# Binding the strands and loops of BauB with a nanobody

The site on the bacterial beta-alanine degradation protein BauB posed a mixed chemical problem. Its strands and loops placed hydrophobic side chains beside charges and polar backbone groups, so a binder had to cover greasy surface while compensating polar atoms for the water they lost.

Target sequence: MQRNKAKSEVQVDNQQVRITKYIFQPDDETGMHKHEYDYVITPIIGGNILLIDAKENKNDAILIASESYFRRAGVEHNVINKSSKVLIFVEIELKK

Starting nanobody: EVQLVESGGGLVQAGGSLRLSCVASGIDISYDQLAWYRQPPGNERDWVATIGTLSTAYADSVKGRFTVSRDNAKNTLYLQMNSLEPEDTATYYCWDMADDIWGQGTLVTVSS

A model of the two together, with the target as the first chain:
Amino acid sequence: MQRNKAKSEVQVDNQQVRITKYIFQPDDETGMHKHEYDYVITPIIGGNILLIDAKENKNDAILIASESYFRRAGVEHNVINKSSKVLIFVEIELKK
Amino acid sequence: EVQLVESGGGLVQAGGSLRLSCVASGIDISYDQLAWYRQPPGNERDWVATIGTLSTAYADSVKGRFTVSRDNAKNTLYLQMNSLEPEDTATYYCWDMADDIWGQGTLVTVSS
């Protein structure tokens, strides 16, 4: 069975940044996608995630609420909420 | 070039302690979210601990026995492992989330 997609809500989209809130129910996914911009993730409700890259390598990770992190453009992955609770983060893409 | 290099692994008796180090070169890992993972022989890689700038998180199997820390002046991540058990035997890897860089691993063997 296919997973459901996380809900996304664009909050800001201008020439400098795009800011999107993502809301994952348990087992929701982003789907495979490639990040065109450098970006910051700020978890609002954290938890365990599964990261699957384009070569199907899997990596479990932990998002910690209020602990922002930066990732470079070019990351290609599917992000899956593997916690039993809702997971929410804000993604801030840095356009140039 | 950019790399993470783990060290401090070795053979230790059950109940003993080891301190692992992960030194970064070619990148500054200050304020990055960093993690330790381990791969037991013949098994998949398991998450062990994560350190952010403000907090830490641990897998249930190591909570209370392992402590993750960092020294930004030395560009180094640490894992203090106490009360070691044979099931802690694994190759331990450090990971930098920002640049998606893994170390080569350091082997820890815990004998009974």

All structures and binding effects were computed, and none was tested experimentally. Numbering ran sequentially along each chain, without an antibody scheme, and "the parent" meant the best design at the time.

## The binder's loops along the site

The first mutant combined L54M in CDR2 with D100E in CDR3. The backbone of Leu54 had hydrogen-bonded to target Glu67, and Asp100 had formed a salt bridge with target Arg71. With both replacements, the binder's predicted hold loosened, and the parent stayed. The mutant could not be placed reliably, so contacts offered no explanation.

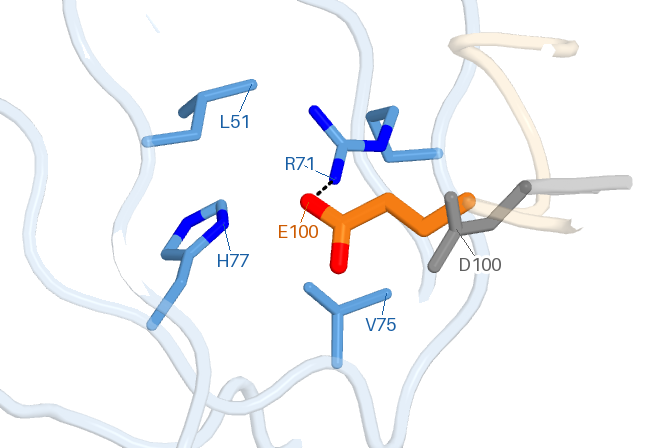
D100E near target Leu51, Arg71, Val75 and His77, with the old side chain gray, the new one orange and the target's residues blue. The close-ups each come from a single predicted structure, whose polar contacts are dashed; the text counts only contacts that most of the models share.

Q33Y changed a CDR1 glutamine that had hydrogen-bonded to the backbone of target Ile62 and rested against Tyr69. The replacement was predicted to be roughly neutral for binding and was not kept. Tyrosine bonded to the backbone of target Ile64 instead and touched Ile64, Glu67 and Tyr69, apparently an even trade.

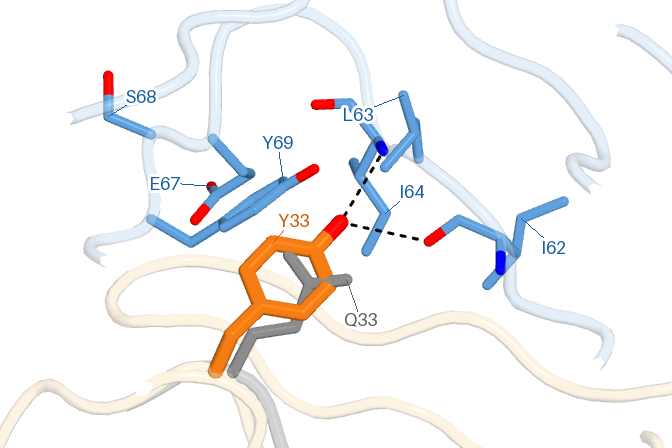
Q33Y beside target Ile62, Ile64, Glu67 and Tyr69.

A57E and D100T replaced a CDR2 alanine with no lasting contact and the aspartate paired with target Arg71. Affinity was estimated to be close to that of the parent, which was retained. Glu57 lay against target Ile64, while Thr100 found no steady partner. Either gain and loss cancelled, or neither mattered much.

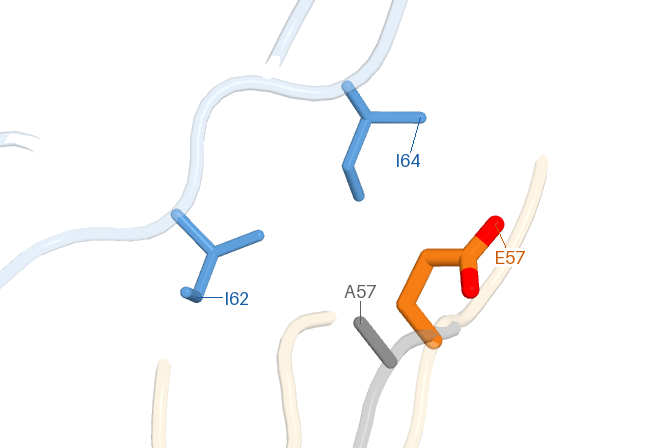
A57E beside target Ile62 and Ile64.

A98P replaced a CDR3 alanine that had leaned on target Phe70. Compared with the parent, the mutant ranked about equally for predicted binding and was set aside. Proline kept that contact and added a backbone-to-backbone hydrogen bond with target Arg72, without evident benefit.

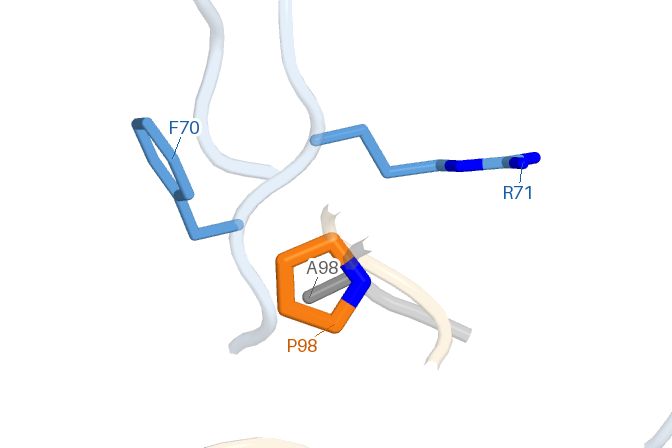
A98P beside target Phe70 and Arg71.

A57R and A98N changed both alanines, the unengaged one at 57 and the one against target Phe70. The modelled hold tightened, and this mutant became the parent. Arg57 lay across target Ile62 and Ile64, and Asn98 met target Tyr69. Binder Gln33 shifted its packing from target Tyr69 to Glu67 and bonded to the backbones of Glu67 and Ser68, while binder Asp99 and Asp100 lost their salt bridges. Arginine's hydrocarbon stem plausibly suited the isoleucines, but neither replacement was tested alone.

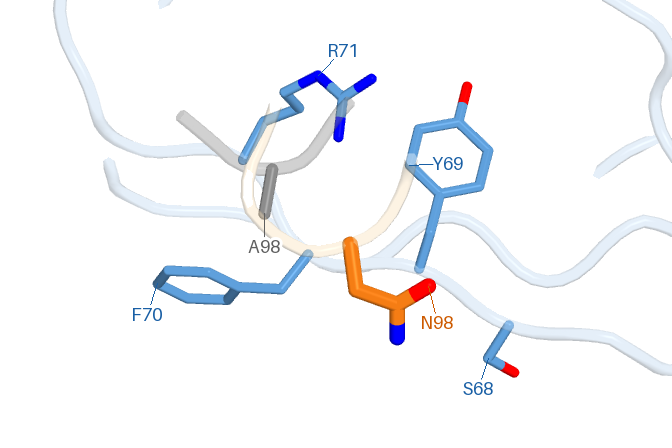
A98N near target Ser68, Tyr69, Phe70 and Arg71.

## Target Tyr69 and the loop before it

M97F replaced a CDR3 methionine that had pressed against target Tyr69 and bonded through its own backbone to Arg71. Applied to this binder, it was predicted to be severely detrimental to binding and was dropped. No dependable binding geometry emerged. A rigid ring may have fitted poorly where flexible methionine could adapt.

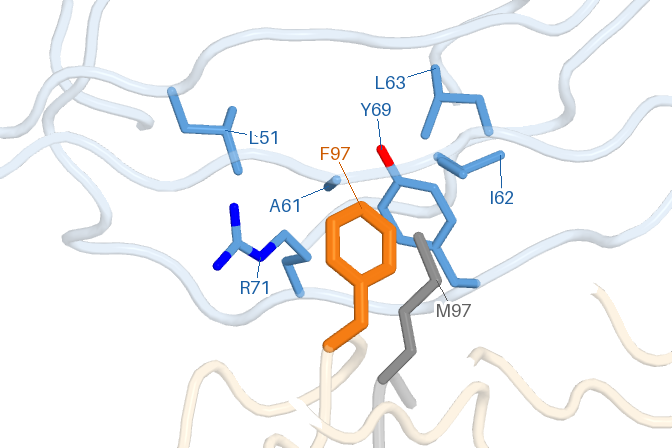
M97F among target Leu51, Ala61, Ile62, Leu63, Tyr69 and Arg71.

S55Q lengthened a CDR2 serine that had only grazed target Ile64 and Glu67. The mutant's estimated affinity exceeded the parent's, and it was carried forward. Gln55 packed against Ile64 and hydrogen-bonded to the backbone of target Ala65, while its own backbone bonded to Glu67. Binder Asp99 also regained its salt bridge with target Arg72. Glutamine probably supplied the reach that serine lacked, offering carbon for packing and an amide for the loop backbone.

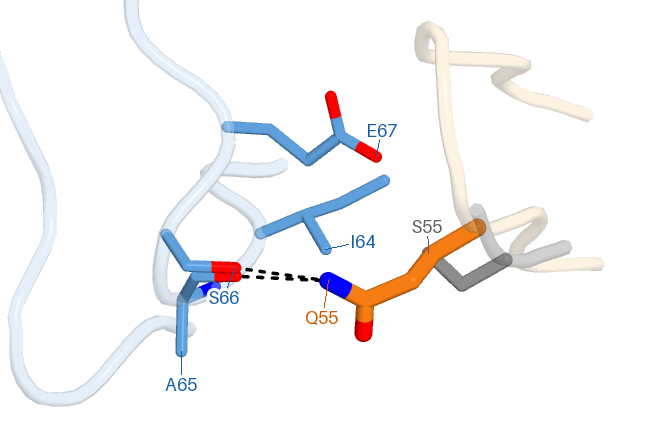
S55Q beside target Ile64, Ala65, Ser66 and Glu67.

N98A and D99Y replaced the asparagine on target Tyr69 and the aspartate paired with target Arg72. Against the parent, this mutant ranked lower for predicted binding and was discarded. Ala98 merely brushed target Phe70, Arg71 and Arg72, and Tyr99 scarcely reached Arg72. Binder Gln33 lost its contacts with target Glu67 and Ser68. Removing the charge pair was a plausible cost, though inseparable from the change at 98.

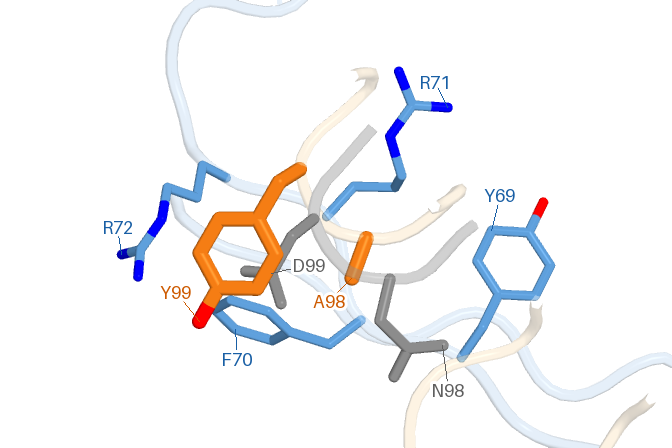
N98A and D99Y near target Tyr69, Phe70, Arg71 and Arg72.

L54Y came with D99E. Leu54 had met target Glu67 through packing and its own backbone, and Asp99 had paired with target Arg72. With these replacements the computed hold strengthened, giving a new parent. Both new residues preserved those interactions. Binder Gln33 moved its packing from target Glu67 back to Tyr69, and binder Gln55 settled against Glu67. Binder Thr53 lost a hydrogen bond to Glu67, and Asn98 eased off target Tyr69. The larger side chains may have seated the loops better, but the contacts did not single out a cause.

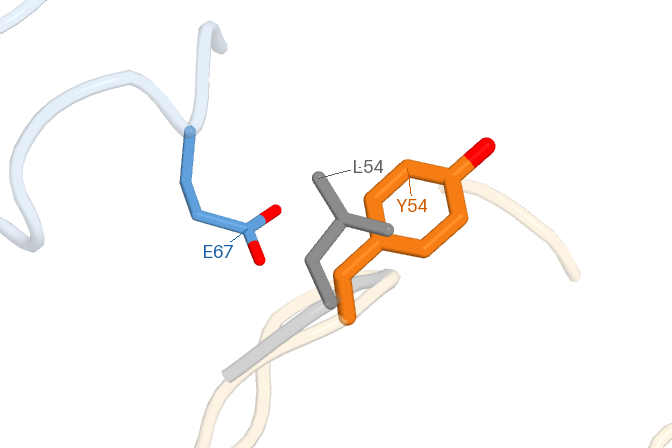
L54Y beside target Glu67.

## The strand around target Phe70

N98S shortened an asparagine that by then only skimmed target Tyr69, Phe70 and Arg71. The replacement was predicted to benefit binding and was kept. Ser98 hydrogen-bonded to the backbone of Phe70, and binder Gln33 again packed against target Glu67. A small hydroxyl-bearing side chain probably approached the strand more easily than an amide did.

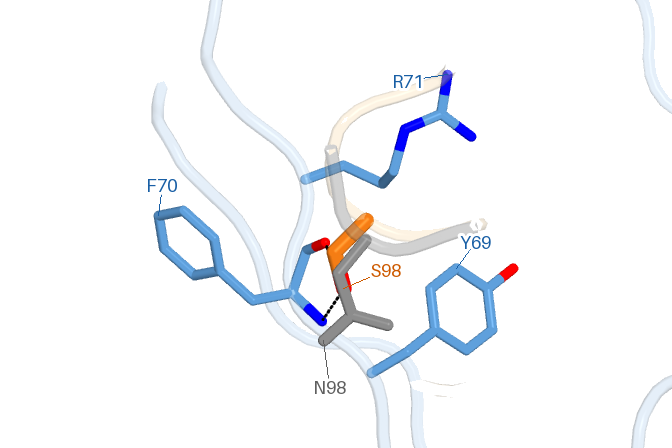
N98S beside target Tyr69, Phe70 and Arg71.

M97F was then made in this newer parent, where methionine still touched target Tyr69 and bonded through its backbone to Arg71. Affinity was estimated to be lower, so methionine stayed. Phenylalanine retained both interactions, leaving the loss unexplained by contacts. Setbacks in two parents suggested a preference for methionine's shape or flexibility.

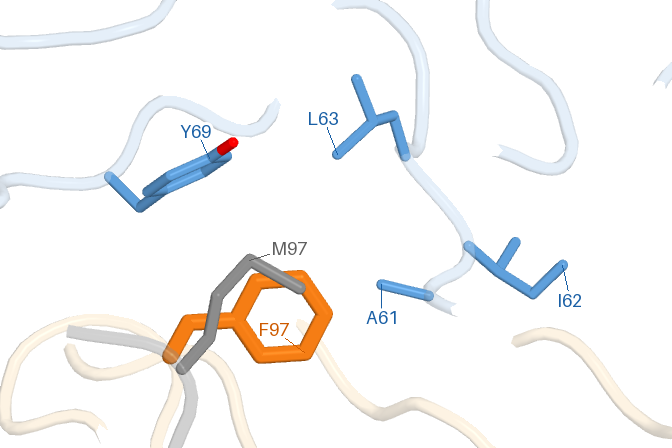
M97F near target Ala61, Ile62, Leu63 and Tyr69.

Q33K and W95E introduced two charges. Gln33 had bonded to the backbones of target Glu67 and Ser68 and touched Glu67 and Tyr69, while Trp95 in CDR3 had covered target Ala61. The mutant ranked far below the parent for predicted binding and was rejected. Its position on the target was uncertain. Burying charges in place of an amide and an aromatic ring may have been costly, though either replacement could have been responsible.

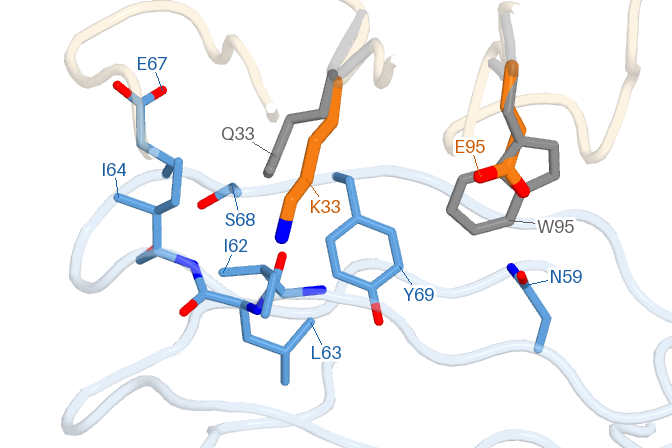
Q33K and W95E, laid onto the parent's pose, near target Asn59, Ile62, Glu67, Ser68 and Tyr69.

S98Y replaced the serine bonded to the backbone of target Phe70. With tyrosine, the predicted hold loosened sharply, and serine was retained. Tyr98 packed against target Phe70 and Arg72 and hydrogen-bonded to Arg72, but the bond to the Phe70 backbone vanished, as did binder Gln33's packing on target Glu67. A close fit to the strand seemed to matter more than added contacts.

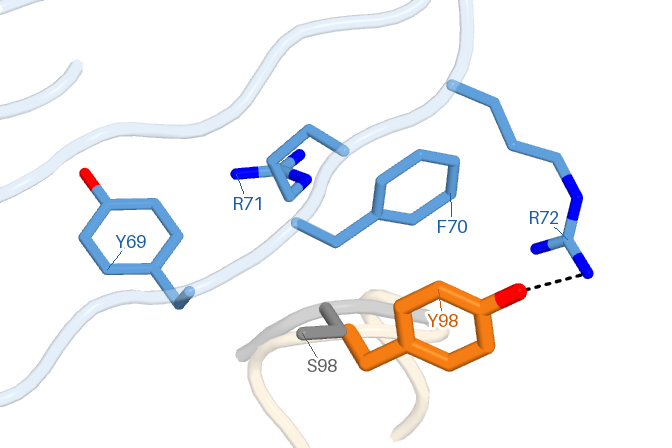
S98Y near target Tyr69, Phe70, Arg71 and Arg72.

## Target Glu67 and the two isoleucines

T53V exchanged a hydroxyl for a methyl group in a CDR2 residue whose backbone had bonded to target Glu67. It was predicted to be about neutral for binding and was not adopted. Valine kept the backbone bond, suggesting that the hydroxyl contributed little here.

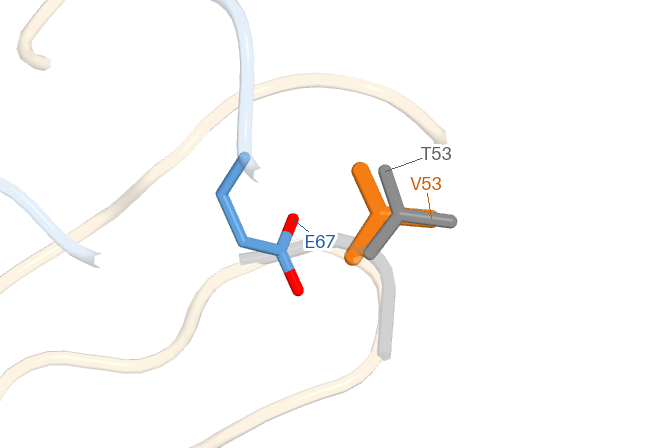
T53V beside target Glu67.

T50S and S98L replaced a CDR2 threonine in faint contact with target Ile62 and Ile64 and the serine bonded to target Phe70. Estimated affinity fell far below that of the parent, which stayed. No trustworthy model of the complex emerged. Leucine's bulk and lack of a hydroxyl made it the likelier cause, given the result with tyrosine, but T50S could not be excluded.

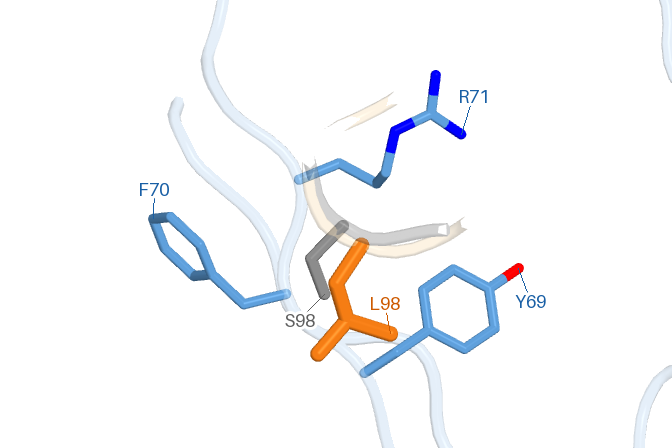
S98L near target Tyr69, Phe70 and Arg71.

R57I and E99D changed the arginine lying over target Ile62 and Ile64 and the glutamate paired with target Arg72. Benchmarked against the parent, the mutant ranked far lower for predicted binding and was dropped. Ile57 still covered both isoleucines, and binder Thr50 gained packing on Ile64, but Asp99 made no salt bridge and only grazed target Arg71. Binder Gln33 left target Tyr69, and binder Gln55 lost its contacts with target Glu67. The shorter acid may have contributed, yet aspartate had reached Arg72 in earlier parents, so length alone was an incomplete explanation.

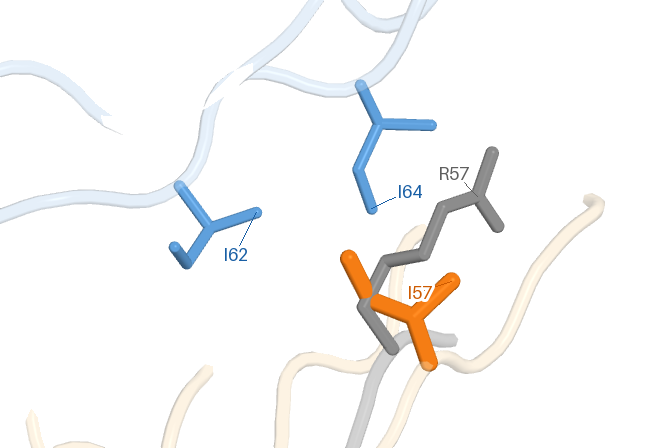
R57I beside target Ile62 and Ile64.

## The whole interface

The best design was the parent established by N98S. Relative to the start it carried L54Y, S55Q, A57R, A98S and D99E, and it ranked far higher for predicted binding, with a confidently modelled interface.

Final sequence: EVQLVESGGGLVQAGGSLRLSCVASGIDISYDQLAWYRQPPGNERDWVATIGTYQTRYADSVKGRFTVSRDNAKNTLYLQMNSLEPEDTATYYCWDMSEDIWGQGTLVTVSS

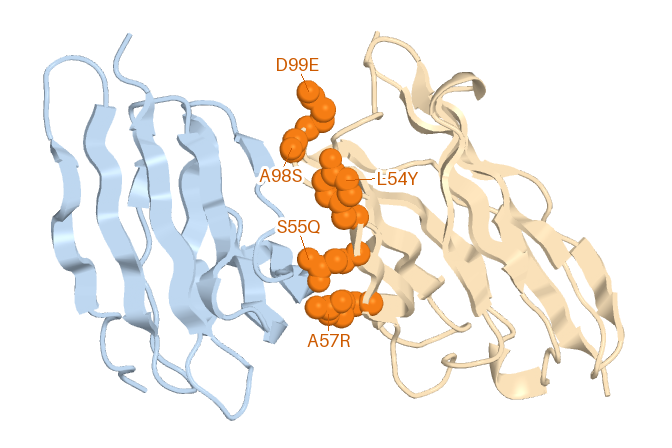
The final complex, with the target pale blue, the binder pale orange and side chains that differ from the start as orange spheres.

The predictions favored neutral polar side chains that reached the target's backbone: binder Gln33 for Glu67 and Ser68, Gln55 for Ala65, and Ser98 for Phe70. Single replacements supported the latter two, with length preferred at 55 and compactness at 98.

Around those bonds, the favored binder laid flexible Met97 on target Tyr69, long Arg57 across the two isoleucines, and aromatic Tyr37, Trp47, Trp95 and Trp102 on target Asp60, Ile62, Ala61 and Asn59, respectively. Its acids Glu99 and Asp100 paired with target Arg72 and Arg71, and positions 53 and 54 met target Glu67 through their backbones. Tyr54, Arg57 and Glu99 were supported only by paired replacements, and the framework aromatics were never varied.

The predictions argued against phenylalanine at 97 and bulky residues at 98 and, less certainly, against charges at 33 and 95 or giving up Arg57 and Glu99.